# Designing a minibinder for a helical site on a Hymenobacter protein

How do you cover an oily patch of protein when charged groups sit right beside it? Nonpolar side chains gain from being hidden from water, while charges resist burial unless they find a partner. Our target, a STAS/SEC14 domain-containing protein from Hymenobacter, poses this problem on a helical surface where phenylalanine and methionine lie near arginine and aspartate.

The target sequence: MMPLLYFENAMGRVLEHPNGYALIRYHAGKRTLADVQDLLTNLGRLLQKRGWFKLLSDQRLLSPLSEEEQALILDYWQARQFMFGATVGAVLLANNHNTRLSFARVREQAHGSLRYHQFDSELAADVWLRQLER

The starting binder, 85 residues long: MEKEILKQLGFKSPEEVQEIIKKLGASPKDSKKLKEYFVENKGLSPAQALVLLVLVNPEVLEYLSEEEIDEVQNLMVKLMRKARQ

This is the structural model for those sequences.
């Protein structure tokens, strides 16, 4: 079974994965802060629609996050944790070193609001996500 | 963080808001009536009123539409960023 496209913009795609989690595939290249906000809004809609708490975040093509993007992402996940409780994620690490550094800053500031485990293969991430229970 | 967001909405504490709700005899399922009360009597926007209600009782989320949940989430993100500055 193939993932189903839910939303797409310049920042990336949000997909429904048949194994019961949201999948984000980030695009390479330029985007606006509004693109980031819209992608996260639609991710939240999907998680709510399906009653899901799991996410696979494919950051392999993601370009470095600006300070404004880092703050938005941090604020998004803190708001979601407050409203709906924890979301658990598997991350496919960015190929770009500076992207990895900028995302690490978000994780450091999150103080547990972003609960991610890192993987170097999508298959390993999928297996791990499928085993999780609330 | 909750106190800072409540301050932005014009309230000192969750207890202040809970006392108002109690005096109205309302519960989370009365979210539409509560929203209208805070909009009309406390000068909040509809989205601000919903954020306020969710802050003091997350059970309210169970009675909101998908569109209302989006509005709460989007405004909550903005308020958290402002509180951090």
């Amino acid at each position: 079974m193939m993932p189903l496209l839910y939303f797409e913009n310049a920042m990336g795609r949000v997909l429904e994965h048949p194994n019961g989690y949201a999948l984000i595939r980030y695009h390479a290249g330029k985007r606006t802060l509004a693109d980031v906000q819209d992608l996260l809004t639609n991710l939240g809609r999907l998680l709510q629609k399906r009653g899901w708490f799991k996410l696979l975040s494919d950051q392999r093509l993601l370009s470095p996050l600006s300070e404004e993007e880092q703050a938005l992402i941090l604020d998004y996940w803190q708001a979601r944790q407050f409203m709906f409780g924890a979301t658990v994620g598997a991350v496919l690490l960015a190929n770009n070193h500076n992207t990895r550094l900028s995302f690490a800053r978000v994780r450091e500031q999150a103080h547990g609001s972003l609960r991610y485990h890192q993987f170097d293969s999508e298959l390993a991430a999928d297996v791990w996500l499928r085993q999780l229970e609330r | 963080m909750e106190k800072e967001i409540l301050k932005q909405l014009g309230f000192k504490s969750p207890e202040e808001v809970q006392e108002i709700i109690k005096k109205l005899g309302a519960s989370p399922k009365d979210s539409k009536k509560l929203k209208e009360y805070f909009v009309e009597n406390k000068g909040l926007s509809p989205a601000q009123a919903l954020v306020l209600l969710v802050l003091v009782n997350p059970e309210v989320l169970e009675y909101l539409s998908e569109e209302e949940i989006d509005e709460v989430q989007n405004l909550m993100v903005k308020l958290m960023r402002k509180a951090r500055q």

Every structure and binding effect here comes from computation rather than experiment. Each mutant is made from the best design so far, the working design, and is compared with it.

## Helix 6 and its neighbours

What happens if the binder's sixth helix takes Ile69Ser and Met80Tyr together? Computed binding goes down sharply. In the starting design, Ile69 rests against the target's Gln48 and Phe84, and Met80 against the target's Gln78 and Ala79. The mutant cannot be placed reliably on the target, so we have no new contacts to read. A small, polar serine plausibly gives up nonpolar packing, but its effect cannot be separated from that of the tyrosine.

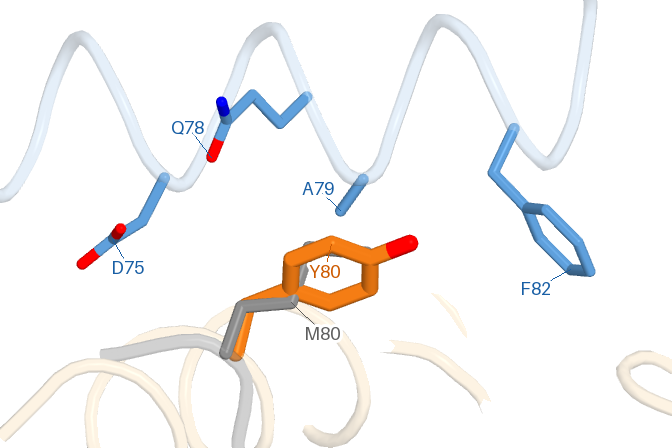
Met80Tyr near target Asp75, Gln78, Ala79 and Phe82, with the old side chain gray, the new one orange and target residues blue. Each close-up shows one of several predicted models, with close polar atoms joined by dashes; only those that persist from model to model count as bonds in the text.

How about Leu55Tyr, Gln73Ser and Arg84Glu? This mutant comes out far behind in the prediction. Before the edits, Leu55 touches target Phe82, while Gln73 hydrogen-bonds to target Arg80 and leans on target Met83. Arg84 makes a salt bridge to the target's Asp75, hydrogen-bonds to its Gln78 and touches its Leu74. No dependable complex emerges afterward. Glutamate at 84 would face a like charge, which is one possible cause among three edits.

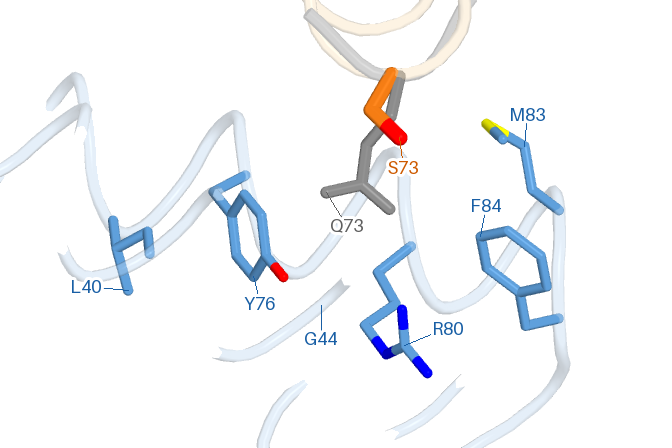
Gln73Ser, with target residues including Tyr76, Arg80, Met83 and Phe84.

What would you expect from Val54Met with Gln73Gly? Computed binding goes down. Val54 only grazes target Phe82, whereas Gln73 reaches target Arg80 and Met83, and where their replacements sit is uncertain. Glycine has no side chain to offer and tends to loosen a helix, although the longer methionine may also contribute.

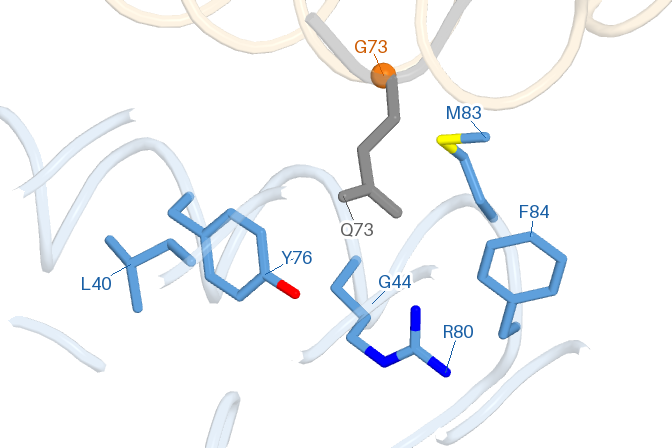
Gln73Gly, shown beside the target's Tyr76, Arg80, Met83 and Phe84.

And if we combine Leu55Asn, Asp70Gly and Arg84Gln? Computed binding goes down steeply, leaving no trustworthy bound arrangement. In the working design, Asp70 pairs with target Arg45 and Arg84 with target Asp75, toward opposite ends of helix 6. The edits remove both binder charges and put a polar amide where leucine meets target Phe82. Any of these could be costly, and the starting sequence remains our working design.

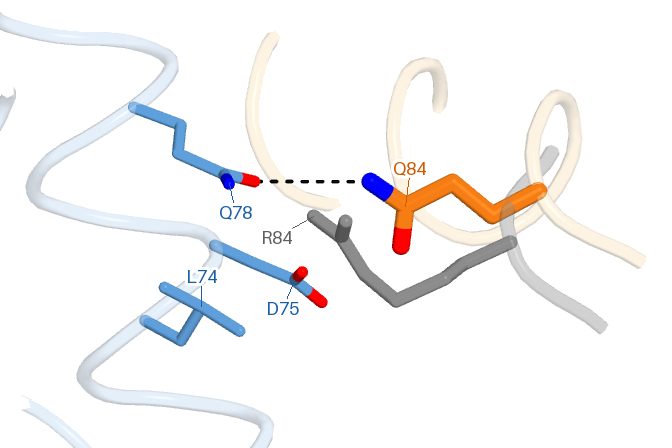
Arg84Gln, with the target's Leu74, Asp75 and Gln78.

## Around the target's Arg45 and Met83

Where do Leu61His, in helix 5, and Glu66Phe, in helix 6, take us? Computed binding stays about level. Leu61 lies against target Met83 and Phe84; histidine keeps the Phe84 contact and adds a backbone hydrogen bond with target Gln48. Glu66 hardly reaches target Lys49, but phenylalanine settles against both it and target Arg45. Elsewhere the binder gains some nonpolar contacts, while its Gln73 lets go of target Arg80 and Met83 and its Glu2 leaves target Phe82. Gains and losses seem to cancel, and the edits are not kept.

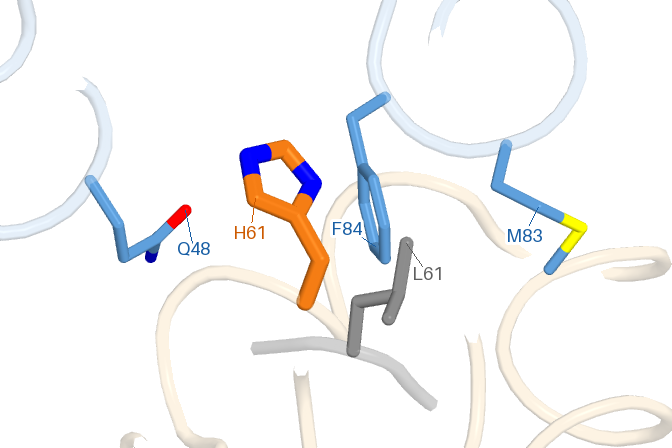
Leu61His beside the target's Gln48, Met83 and Phe84.

What do Glu2Asn and Asp70Glu do? The prediction is roughly a tie, so the working design stays. In helix 1, asparagine touches target Phe82 as glutamate does. Glu70, one carbon longer than aspartate, keeps the salt bridge to target Arg45 but loses the packing against it. Either acid appears able to supply that charge pair.

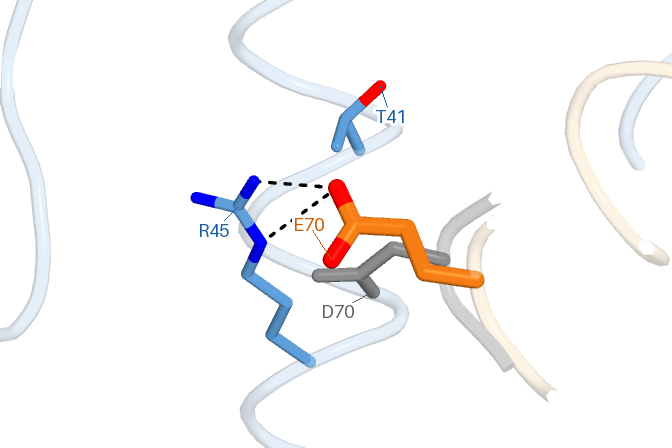
Asp70Glu, with the target's Thr41 and Arg45.

How does Val54Ile with Asp70Ala compare? It comes out behind in the prediction, with no clear placement on the target. Val54 has only its glancing contact with target Phe82, while Asp70 has the salt bridge to target Arg45, which alanine cannot make. The missing charge is a reasonable suspect, though this pair of edits does not isolate it.

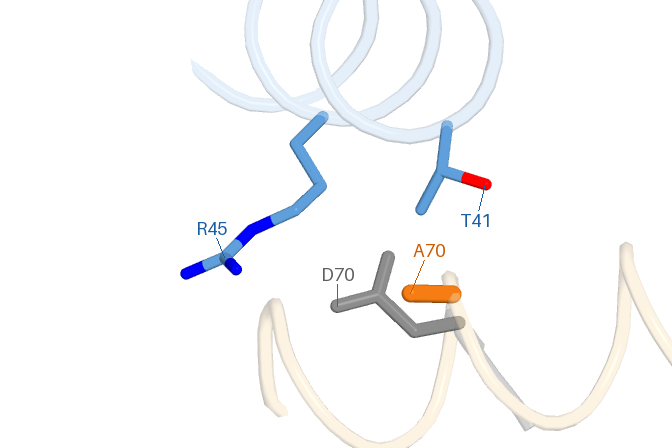
Asp70Ala, with the target's Thr41 and Arg45.

What about Asp70Glu with Gln73Phe? Computed binding goes up, and both edits enter the working design. Glu70 maintains the salt bridge to target Arg45. Phe73 gives up glutamine's hydrogen bond and nestles among the target's Tyr76, Ala79, Arg80, Met83 and Phe84. A flat, nonpolar ring suits a patch built from aromatic rings, a methyl group, methionine and the carbon stem of arginine. Since Asp70Glu has already appeared in a tie, the ring is the likelier source of the gain, but neither edit is tested alone.

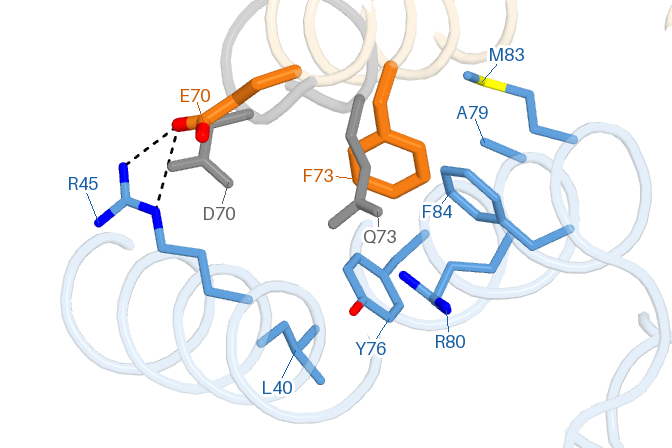
Gln73Phe and Asp70Glu, with target residues including Arg45, Tyr76, Ala79, Arg80, Met83 and Phe84.

## Helix 4 and the length of helix 6

What does Ala47Glu do by itself? Computed binding is essentially unchanged. Neither side chain at this helix 4 position makes lasting contact with the target, which probably explains the indifference to a new charge. The binder's Met76 loses its contact with target Ala79 at no evident cost, and the edit is not carried forward.

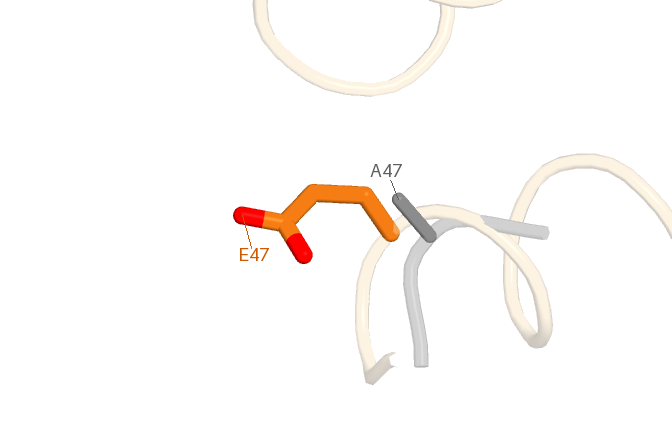
Ala47Glu, with no target residue near enough to draw.

Where would you place Glu70Arg with Met80Phe? It lands far behind in the prediction, without a credible bound structure. Glu70 pairs with target Arg45, so arginine there would turn attraction into repulsion. Phenylalanine, meanwhile, puts a rigid ring where a flexible methionine lies on target Gln78 and Ala79. The charge reversal offers a ready explanation, and we cannot judge the ring separately.

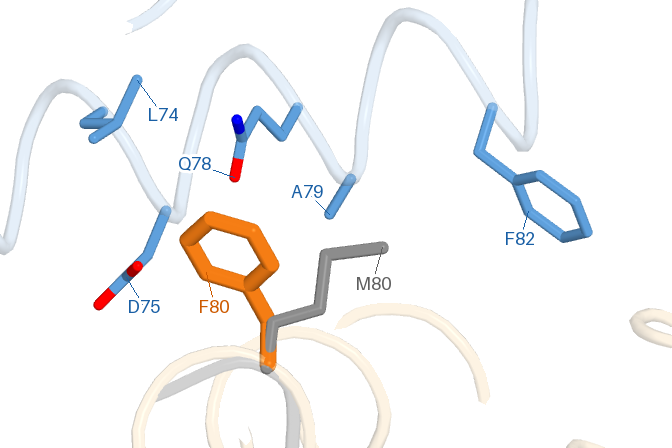
Met80Phe, with the mutant laid onto the earlier design's pose near target Leu74, Asp75, Gln78, Ala79 and Phe82.

What follows from Leu55Phe, Val77Asp and Arg84Met? Computed binding goes down a long way, and the mutant's contacts cannot be assigned. In the working design, Leu55 meets target Phe82, Val77 sits against target Asp75, and Arg84 forms a salt bridge with that same aspartate. The edits would crowd this target acid with another acid while removing its positive partner. That looks unfavorable, whatever the larger residue at 55 does.

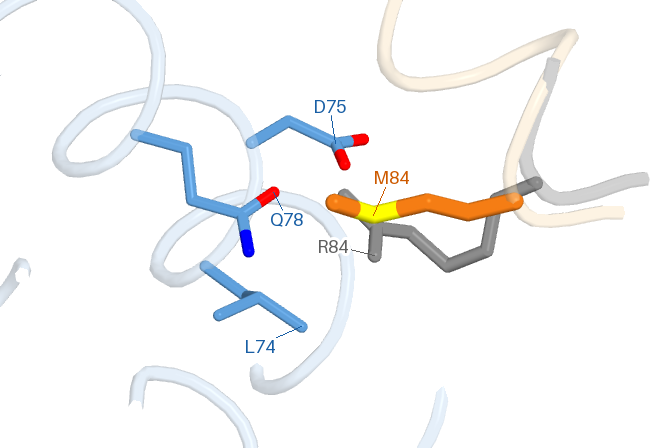
Arg84Met, with the mutant laid onto the earlier design's pose near target Leu74, Asp75 and Gln78.

How do Glu2Ile, Ile69Arg and Met80Ala fare? Together they come out behind in the prediction. Ile2 still touches target Phe82, but Arg69 abandons isoleucine's contact with target Phe84 and merely brushes target Met83. Ala80 meets target Asp75 in place of Gln78 and Ala79. The binder's Arg84 also loses its hydrogen bond to target Gln78, and its Val77 leaves target Asp75. New contacts, such as binder Pro58 on target Phe82, apparently do not make up for the thinner packing along helix 6.

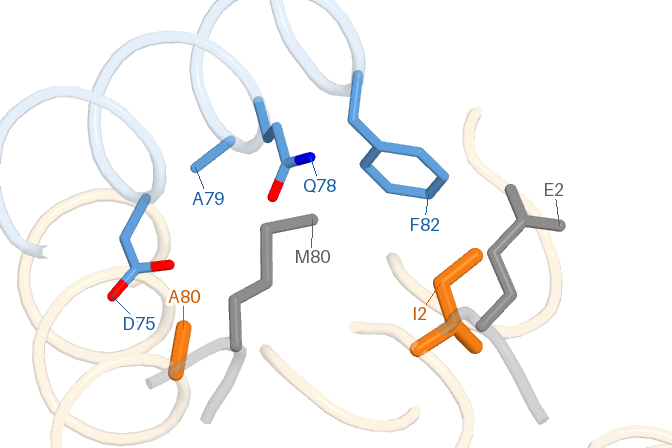
Met80Ala and Glu2Ile, with the target's Asp75, Gln78, Ala79 and Phe82.

What do you make of Leu55Ile, Asn57Asp and Met80Phe? This mutant comes out ahead in the prediction and becomes the working design. Ile55 keeps leucine's contact with target Phe82, and loop position 57 has no stable target contact before or after. Phe80 covers target Gln78 and Ala79, as methionine does, and also reaches target Phe82. The binder's Val77 picks up target Tyr76 and Ala79, and its Arg81 meets target Asp75, although its Arg84 releases target Leu74 and Gln78.

Broader nonpolar packing may explain the gain, but the three edits share the credit. Notice that Met80Phe also appears in the heavy loss with Glu70Arg: one combination is not enough to condemn each of its edits.

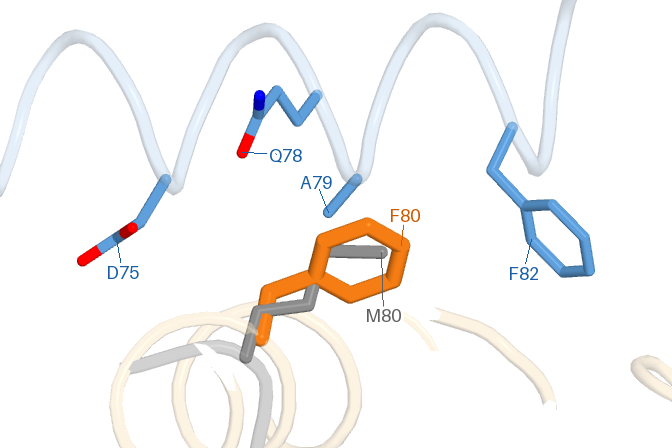
Met80Phe among the target's Asp75, Gln78, Ala79 and Phe82.

## The target's Phe82 to Phe84 patch and the periphery

What happens with Phe73Trp and Arg84His? Computed binding goes down heavily, and no convincing complex remains. Phe73 is surrounded by the target's Tyr76, Ala79, Arg80, Met83 and Phe84, where tryptophan's double ring may not fit. Arg84 now touches target Ala71 and still pairs with target Asp75, a job poorly suited to a shorter, mostly neutral histidine. Either edit, or both, could be responsible.

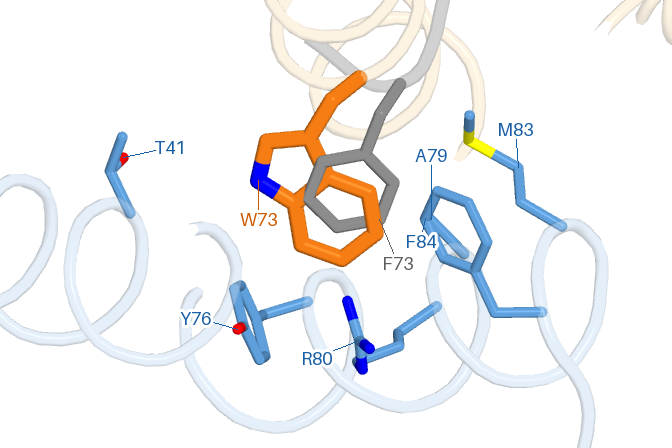
Phe73Trp, with target residues including Tyr76, Ala79, Arg80, Met83 and Phe84.

And Val51Glu, Leu61Asp and Glu70Asp? The trio comes out behind in the prediction. Position 51 has no lasting target contact in either form. Leu61 rests on target Met83, whereas Asp61 only skims it and target Phe84, as we might expect of a charge beside an oily surface. Asp70 scarcely reaches target Arg45, so the salt bridge is gone. The binder's Met76 also leaves target Met83, and its Arg81 loses a salt bridge to target Asp75. Because Asp70 does pair with that arginine in the starting design, its failure here probably depends on its surroundings.

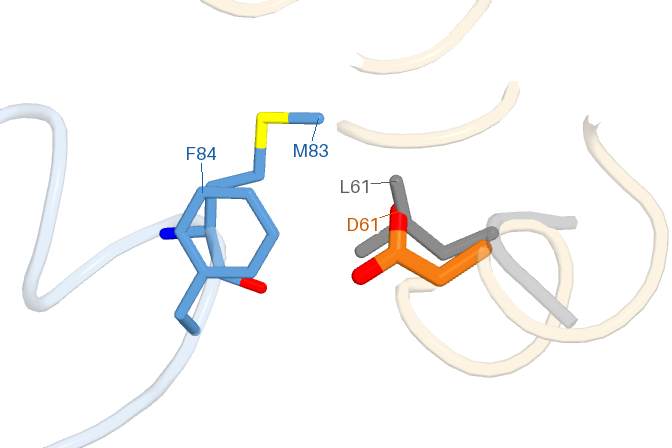
Leu61Asp beside the target's Met83 and Phe84.

What does Val54Ile do on its own? Computed binding goes up, and the edit joins the working design. Valine just grazes target Phe82, and isoleucine has no persistent target contact, so the contacts do not explain the gain. The extra carbon might improve packing within the binder, but that is conjecture. The result does strengthen the suspicion that Asp70Ala causes the loss when the two are paired.

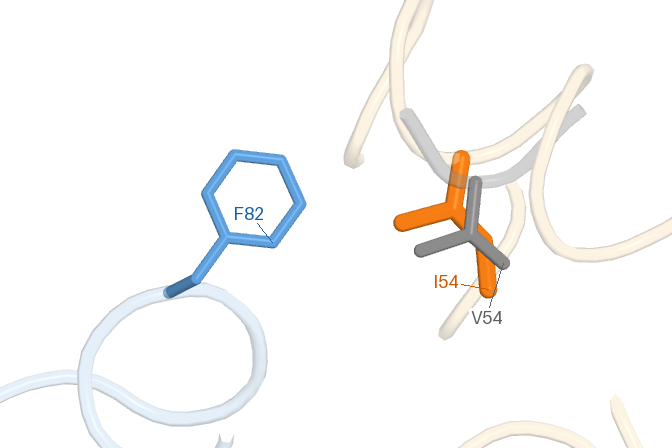
Val54Ile, with the target's Phe82.

How do Tyr37Phe, in helix 3, and Glu59Gly and Tyr63Glu, in helix 5, play out? Computed binding goes down, and the edits are dropped. None of these positions holds a regular contact with the target before or after. Yet the interface shifts: binder Ile54 gains target Phe82, while binder Glu2, Val77 and Arg81 lose their packing on target Phe82, Tyr76 and Asp75, respectively. The edits may act indirectly, by altering how the binder's helices sit together.

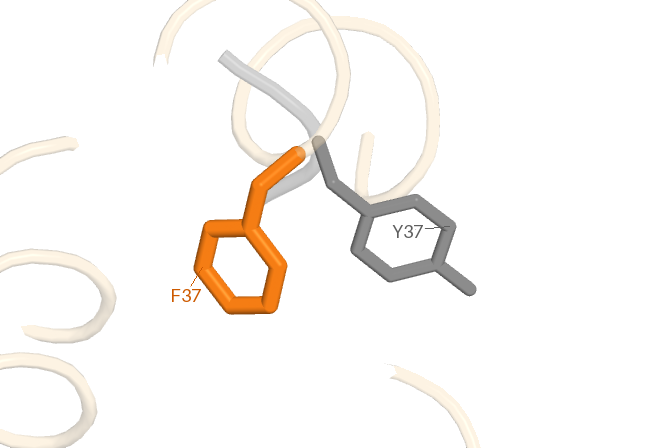
Tyr37Phe, with the old binder laid onto the new pose and no target residue near enough to draw.

## The whole interface

The best design overall carries Val54Ile, Leu55Ile, Asn57Asp, Asp70Glu, Gln73Phe and Met80Phe. It comes out far ahead of the start in the prediction, and its interface is modelled with confidence.

Its sequence: MEKEILKQLGFKSPEEVQEIIKKLGASPKDSKKLKEYFVENKGLSPAQALVLLIIVDPEVLEYLSEEEIEEVFNLMVKLFRKARQ

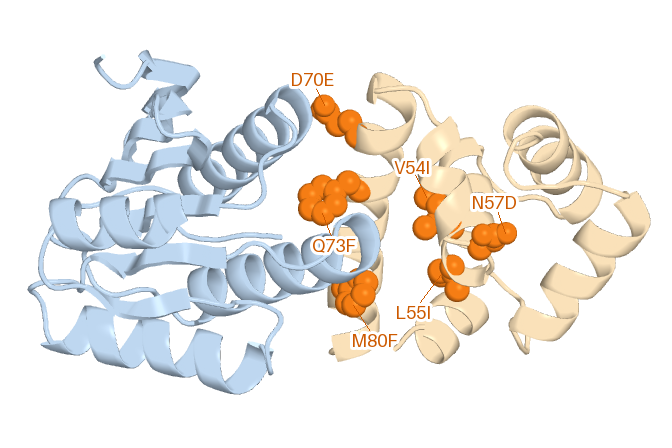
The final complex, with the target pale blue, the binder pale orange and side chains that differ from the start as orange spheres.

So what does this target want from a binder? The predictions favor a helix with a nonpolar face and a matching charge toward each end. In the middle, binder Phe73 fills the patch formed by the target's Tyr76, Ala79, Arg80, Met83 and Phe84, and binder Phe80 covers the target's Gln78, Ala79 and Phe82. The binder's Ile69, Val72, Met76 and Val77 complete that face, with its Ile55 and Leu61 adding nonpolar cover from neighbouring helices. At one end, an acid at binder position 70 meets target Arg45. At the other, binder Arg81 and Arg84 meet target Asp75. Isoleucine is also favored over valine at binder position 54, for reasons the contacts do not reveal.

The warnings are less certain, since they come from combined edits. The predictions disfavor mutants that remove or reverse the binder's charge at 70 or 84, put an acid at 61 or 77, or make 69 polar. They also disfavor those with glycine, serine or tryptophan at 73, alanine or tyrosine at 80, and asparagine or an aromatic ring at 55. What they favor is nonpolar side chains sized to the centre of the site, with opposite charges kept beside the target's Arg45 and Asp75.